The target is a VapC family toxin from a type II toxin-antitoxin system in Bacteroidota.

Target sequence: MNGIDLQAFCDTNIAIYLLSGDEHLAELLQGMDTKLSFITELELLSKPNITPGETVKTKAFINQCTVVDISPAIKKKVIEIRLKMKIKLPDAIIAASAITLGLPIITADKQFEKIPGLSAIIVNR

Starting nanobody, numbered sequentially: EVQLQASGGGFVQPGGSLRLSCAASGATSNIIAMGWFRQAPGKEREFVSAILAKNPKIHYYADSVKGRFTISRDNSKNTVYLQMNSLRAEDTATYYCAWAGLRNLWGDFDYWGQGTQVTVSS

A model of the two together, with the target as the first chain:
Amino acid sequence: MNGIDLQAFCDTNIAIYLLSGDEHLAELLQGMDTKLSFITELELLSKPNITPGETVKTKAFINQCTVVDISPAIKKKVIEIRLKMKIKLPDAIIAASAITLGLPIITADKQFEKIPGLSAIIVNR
Amino acid sequence: EVQLQASGGGFVQPGGSLRLSCAASGATSNIIAMGWFRQAPGKEREFVSAILAKNPKIHYYADSVKGRFTISRDNSKNTVYLQMNSLRAEDTATYYCAWAGLRNLWGDFDYWGQGTQVTVSS
């Protein structure tokens, strides 16, 4: 994957929509270097009653993405965000990761538009 | 539409070897994984092995076959192989090759072959 040209985070729900066969999102993300937080990786692979076949397919998708792990900078940004807004920890980690790397997030959740320093690309479902 | 043809099954004594082949034809855009499943009479279909399309060094095996089975592919022919060594009676099953596209990742593999019978009997 050539990840130099266009880079963006996807939140967990966007990843789930891709995993569930959303053709419009697949076309939108074609050719992009898709970034995922480690929290998204965990949520995708820990789906209740996930089968070995589903695990393989999910790992294949994640292997085509760049997974961003936690870092001290991301932890600091998570704390800053959550001191200022009511946002669930997984969402704050994803937002903080995108802010720390200076990348936009693709999401259907308008709450991300309210986070200072984050560029959000809102997609309709 | 992808069409899959599995072959290479047969009868073998315990400790023997077989090599299964799965050839694909048709449109194969957005294929992300290729693999093998098996189903013994009276049991649910179970995962055996898989290989990633864009990173073929990454392979997965069910615990019951690790060290005995090897999955590989021939990129020039759209063919996936399963080398089965040290076969045991409990490996007796119909073996299905299956390919997965990017869509419906939380679901079954998308394309399935007819299956090939492997029978391990003394």
């Amino acid at each position: 994957m050539n990840g130099i040209d266009l880079q963006a985070f996807c939140d967990t729900n966007i990843a789930i929509y891709l995993l569930s066969g959303d053709e419009h999102l697949a076309e939108l993300l074609q050719g992009m270097d898709t970034k995922l937080s480690f929290i998204t990786e965990l949520e995708l692979l820990s789906k209740p009653n996930i089968t070995p076949g589903e695990t393989v397919k999910t790992k294949a998708f994640i292997n085509q993405c760049t997974v961003v792990d936690i870092s001290p900078a991301i932890k600091k940004k998570v704390i800053e965000i959550r001191l200022k807004m009511k946002i669930k920890l997984p969402d704050a980690i994803i937002a903080a990761s995108a802010i720390t790397l200076g990348l936009p997030i693709i999401t259907a959740d308008k709450q991300f538009e309210k986070i200072p320093g984050l560029s959000a690309i809102i997609v309709n479902r | 539409e992808v069409q899959l043809q599995a072959s290479g099954g047969g009868f073998v004594q315990p400790g023997g070897s077989l090599r299964l082949s799965c050839a694909a034809s048709g449109a194969t855009s957005n294929i992300i994984a290729m693999g093998w499943f098996r189903q013994a009479p009276g049991k649910e279909r179970e995962f055996v092995s898989a290989i990633l399309a864009k990173n073929p060094k990454i392979h997965y095996y069910a615990d019951s076959v690790k060290g005995r089975f090897t999955i590989s592919r021939d990129n020039s022919k759209n063919t996936v192989y399963l080398q089965m060594n040290s076969l045991r009676a409990e490996d007796t099953a119909t073996y299905y090759c299956a390919w997965a596209g990017l869509r419906n990742l939380w679901g079954d593999f998308d394309y399935w072959g007819q299956g090939t019978q492997v029978t391990v009997s003394s």

Every structure and binding effect here is a computer prediction, not a measurement.

Q: After I32M and F109T, how well is the nanobody predicted to bind?

A: Probably far less well than its parent, the starting design. There, I32 in CDR1 rests against target K57 and A60, while F109 in CDR3 covers target G53, V56 and K57. Threonine offers much less nonpolar surface, which may matter, but the mutant has no reliable docking to check.

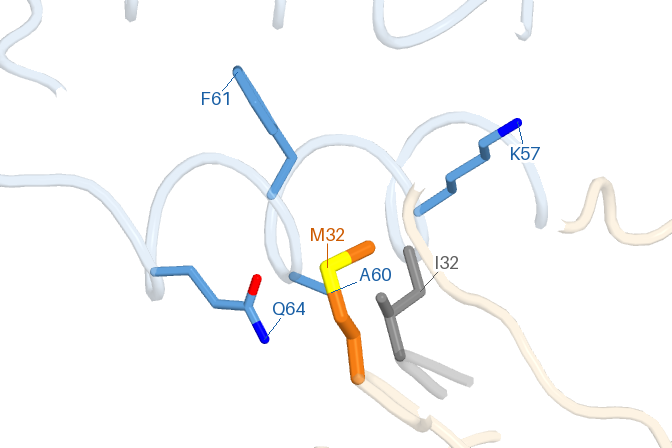
I32M near target K57, A60, F61 and Q64, with the old side chain gray, the new one orange and the target's residues blue. These views use one predicted model apiece and draw its polar contacts as dashes; the text counts only contacts that most of the models share.

Q: Do I32R and N104P leave predicted binding better or worse?

A: Much worse, and the model cannot place the mutant. The parent's N104, in CDR3, hydrogen-bonds through its backbone to target L19 and K57. Proline lacks a backbone NH and could distort that loop, while arginine at 32 would bring positive charge beside target K57.

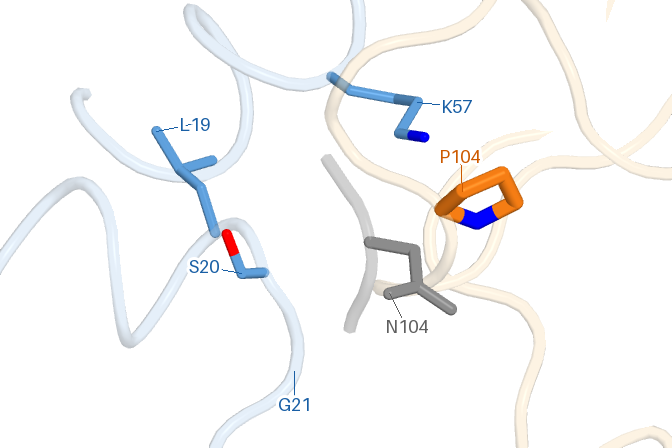
N104P with target L19, S20, G21 and K57.

Q: Do L52F and R103D compromise predicted recognition of the target?

A: Yes, severely, and no convincing complex emerges. The parent's L52, in CDR2, lies against target A60 and N63, and its R103, in CDR3, touches target G21 and forms a salt bridge with E23. Aspartate could turn that attraction into repulsion, though the bulkier phenylalanine may contribute too.

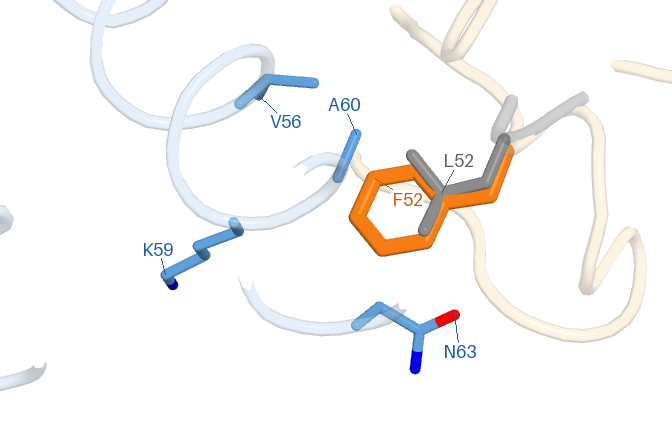
L52F with target V56, K59, A60 and N63.

Q: What is the expected outcome of K54P and G107I?

A: Binding is likely much impaired, and the pose becomes uncertain. The parent's K54, in CDR2, meets target Q64, while the backbone of G107, in CDR3, hydrogen-bonds to target E54 and K57. Proline and branched isoleucine both restrict backbone shape, so either loop might be strained.

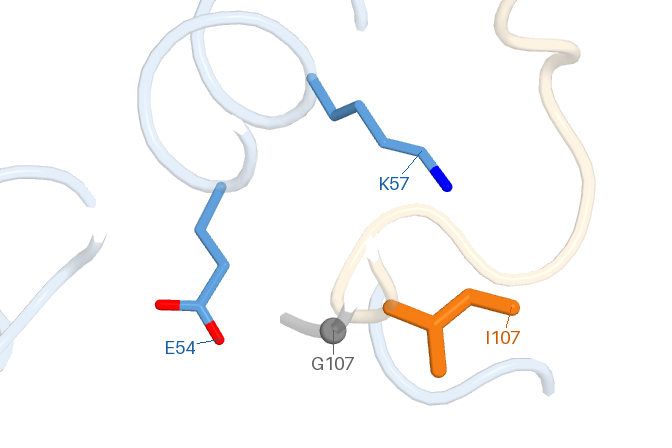
G107I with target E54 and K57.

Q: With A50S and L105V, is predicted binding increased, decreased or unchanged?

A: Sharply decreased, with no dependable pose. The parent's A50, in CDR2, touches target V56. Its L105, in CDR3, nestles against target L19, K57 and F61 and shares a backbone hydrogen bond with L19. Serine is more polar and valine shorter, so both swaps could weaken nonpolar packing.

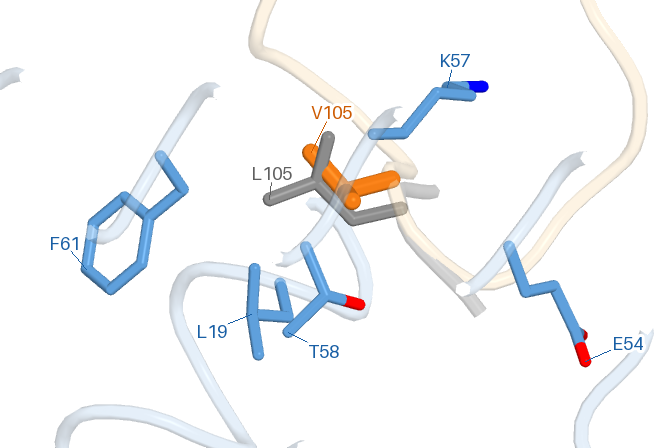
L105V with target L19, E54, K57, T58 and F61.

Q: Is the L52Y, N104E mutant predicted to be a stronger or weaker binder?

A: Far weaker. Tyrosine puts a large ring where leucine meets target A60 and N63, and glutamate adds charge where the binder's backbone holds target L19 and K57. Glutamate could in principle keep those bonds, and without a credible complex the cause stays open.

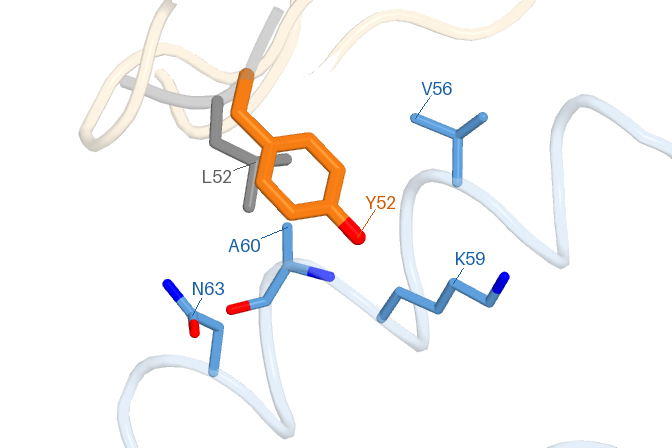
L52Y with target V56, K59, A60 and N63.

Q: How well should the nanobody bind after A100K and L105I?

A: Probably much less well, and its placement is unresolved. The parent's small A100, in CDR3, sits against target K57, so lysine could bring crowding and repulsion. Isoleucine keeps position 105 nonpolar, but its different branching may fit target L19 and F61 poorly.

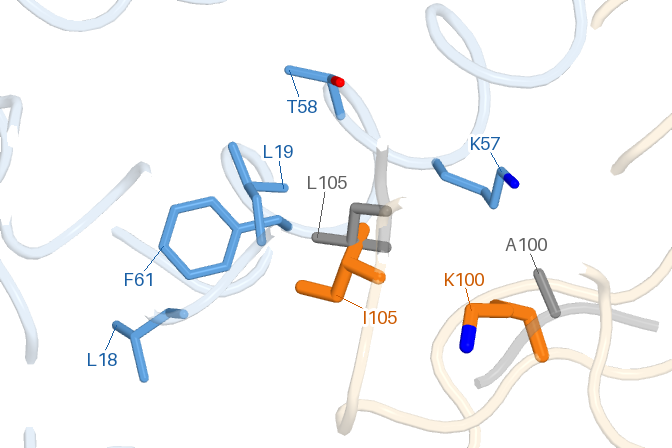
L105I and A100K with target L19, K57, T58 and F61.

Q: Do A50L and L52F make for better or worse predicted binding?

A: Far worse, with no trustworthy docking. Both swaps enlarge CDR2 side chains that already reach the target helix carrying V56, A60 and N63. Overcrowding is plausible, though neither swap is tested alone.

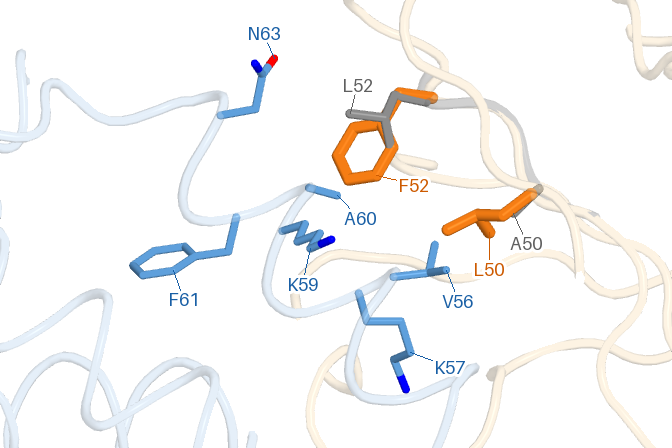
L52F and A50L laid onto the parent's pose, with target V56, K59, A60 and N63.

Q: Is recognition expected to suffer with L52G and D108T?

A: Yes, badly, and the model finds no settled arrangement. Glycine removes the side chain touching target A60 and N63. The parent's D108, in CDR3, hydrogen-bonds to target K57 through its backbone, and threonine might alter that geometry while removing a negative charge near the lysine.

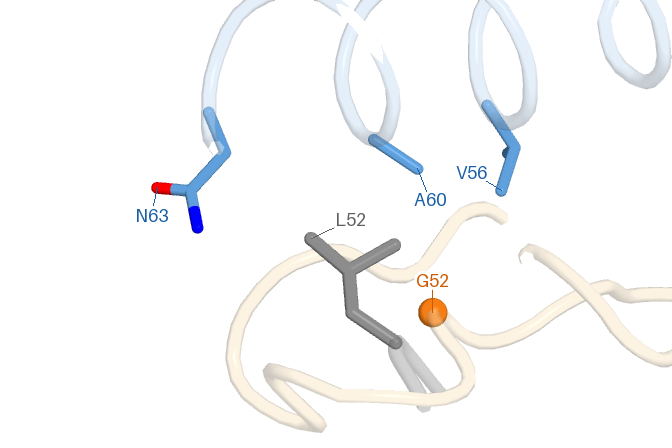
L52G with target V56, A60 and N63.

Q: What do the predictions say about L105Y and W106H?

A: Binding likely improves, and this mutant becomes the parent. Previously, the binder's W106 packed against target I16, L19, L44, K47 and E54, with hydrogen bonds to L19 and T58. The smaller H106 only grazes K47 and E54.

Y105 takes over much of that surface. It leaves target K57 and F61 for I16, S20, L44 and K47, keeping its packing and backbone bond with L19. The binder's L102 also gains target L19, while its F109 loses K57. The swaps may cooperate, with histidine vacating room for the tyrosine ring.

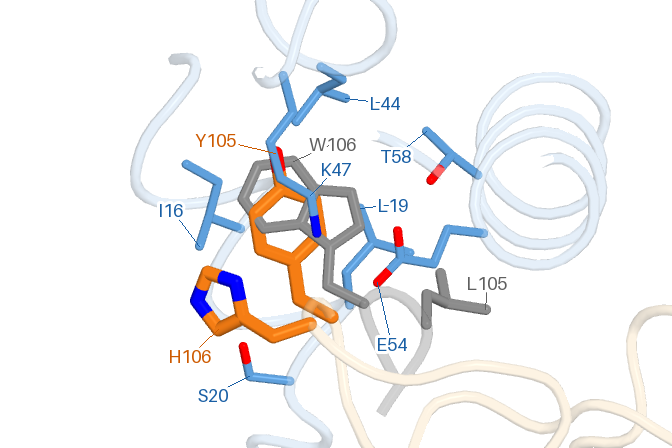
L105Y and W106H with target I16, L19, S20, L44, K47 and E54.

Q: Do L102D and Y105S raise predicted binding, lower it or leave it unchanged?

A: They lower it greatly, leaving no reliable pose. The parent's L102, in CDR3, contacts target L19 and F61, and its Y105 covers the patch around target I16, L19 and L44. Small polar replacements probably leave these hydrophobic residues without partners.

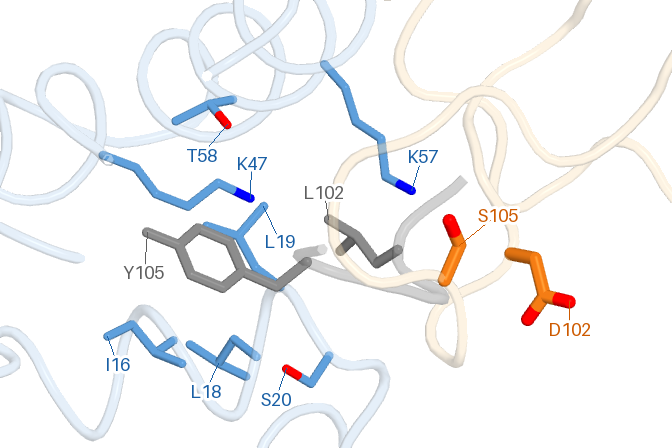
Y105S and L102D laid onto the parent's pose, with target I16, L18, L19, S20 and K47.

Q: Should the L52D, K54S mutant bind more strongly or more weakly than the parent?

A: More strongly, the model says, so both swaps carry forward. D52 keeps leucine's contact with target A60 and now hydrogen-bonds to N63, as does the binder's framework residue Y60. K54 only brushed target Q64, and S54 similarly skims A60, N63 and Q64. Better polar pairing with N63 may explain the gain, which comes even though the binder's L102 loses target F61.

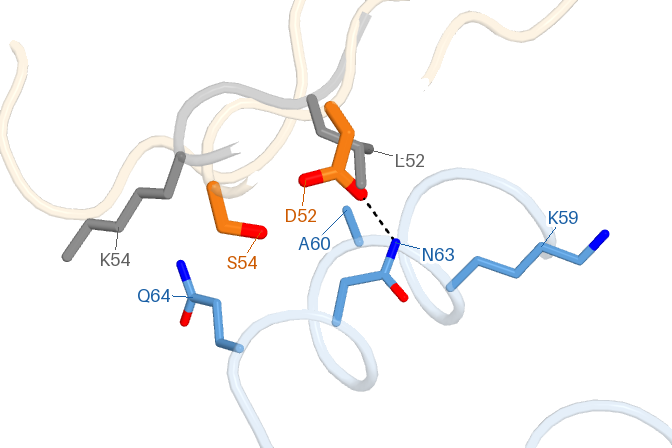
L52D and K54S with target K59, A60, N63 and Q64.

Q: After H106Y and G107S, how well is the nanobody expected to bind?

A: Probably better, making this the new parent. In the current parent's model, H106 hydrogen-bonds to target K47, whereas Y106 only lightly touches I16, K47 and E54. G107 had little contact with target E54 and K57, and S107 makes a backbone hydrogen bond to K57.

Nearby, the binder's Y105 gains a backbone bond to target S20, and its D108 gains a hydrogen bond to target T51. This suggests a better seated CDR3, though the credit cannot be split between the swaps.

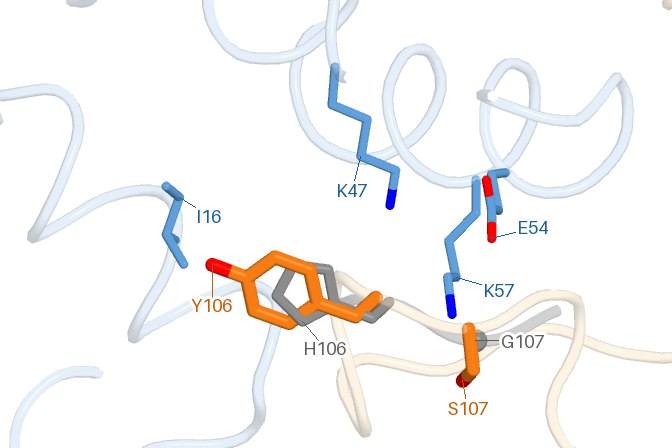
H106Y and G107S with target I16, K47, E54 and K57.

Q: Do A50F and D52M leave predicted binding better or worse?

A: Much worse, with no convincing docking, so the parent stays. Its A50 only just reaches target V56, but that need not mean there is room for a ring. Methionine also cannot reproduce the hydrogen bond from D52 to target N63.

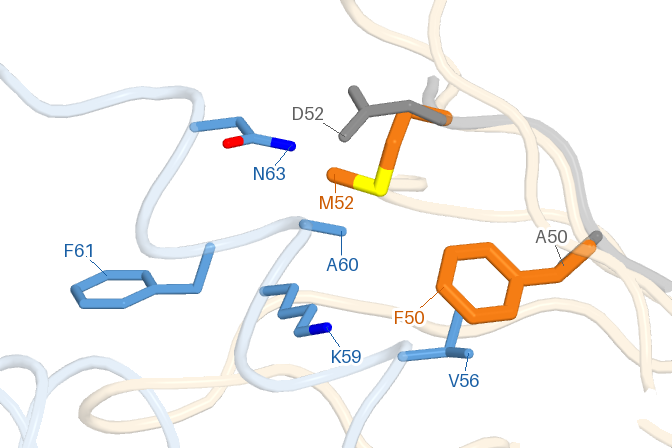
D52M and A50F laid onto the parent's pose, with target V56, K59, A60 and N63.

Q: Do L102W and Y105L compromise predicted recognition?

A: Yes, heavily, and the parent is kept. Position 102 trades target L19 for L18 and A26. L105 packs against target L19 and K57 and makes a backbone bond with L19, but gives up tyrosine's contacts with I16, L44 and K47 and its hydrogen bonds to S20, L44 and K47.

The binder's Y106 gains packing on target K47, but its R103 and S107 lose backbone bonds to target L19 and K57, and its F37 leaves target G53. The starting design also had L105, but with W106 covering the I16 and L44 patch, which now seems unfilled.

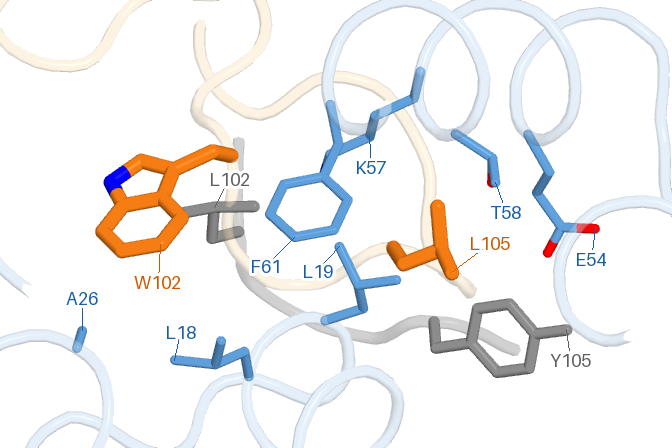
Y105L and L102W with target L18, L19, A26, K57 and F61.

The best design overall carries L52D, K54S, L105Y, W106Y and G107S. It has a confidently modelled interface and is predicted to bind far better than the start.

Final nanobody: EVQLQASGGGFVQPGGSLRLSCAASGATSNIIAMGWFRQAPGKEREFVSAIDASNPKIHYYADSVKGRFTISRDNSKNTVYLQMNSLRAEDTATYYCAWAGLRNYYSDFDYWGQGTQVTVSS

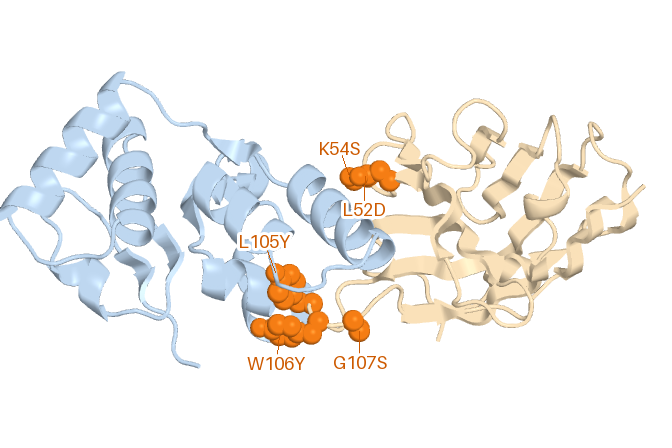
The final complex, with the target pale blue, the binder pale orange and side chains that differ from the start as orange spheres.

The predictions favor a binder whose CDR3 puts an aromatic side chain on the target's I16, L19, L44 and K47 patch, best supplied here by Y105, with L102 beside target L19. Target K57 is the other hub. It receives backbone hydrogen bonds from the binder's N104, S107 and D108, a salt bridge from D110, and packing from I32 and a small A100. Along the same target helix, nonpolar and aromatic binder residues F37, F47, Y60 and F109 cover the surface around G53 and V56. Target N63 suits hydrogen-bonding partners, here the binder's D52 and Y60, with a small S54 nearby.

The predictions disfavor mutants with bulk at binder position 50, rings, methionine or glycine at 52, prolines at 54 or 104, added positive charge near target K57, or a nonaromatic replacement for Y105. Because every mutant pairs two swaps, these warnings apply most firmly to the combinations tried.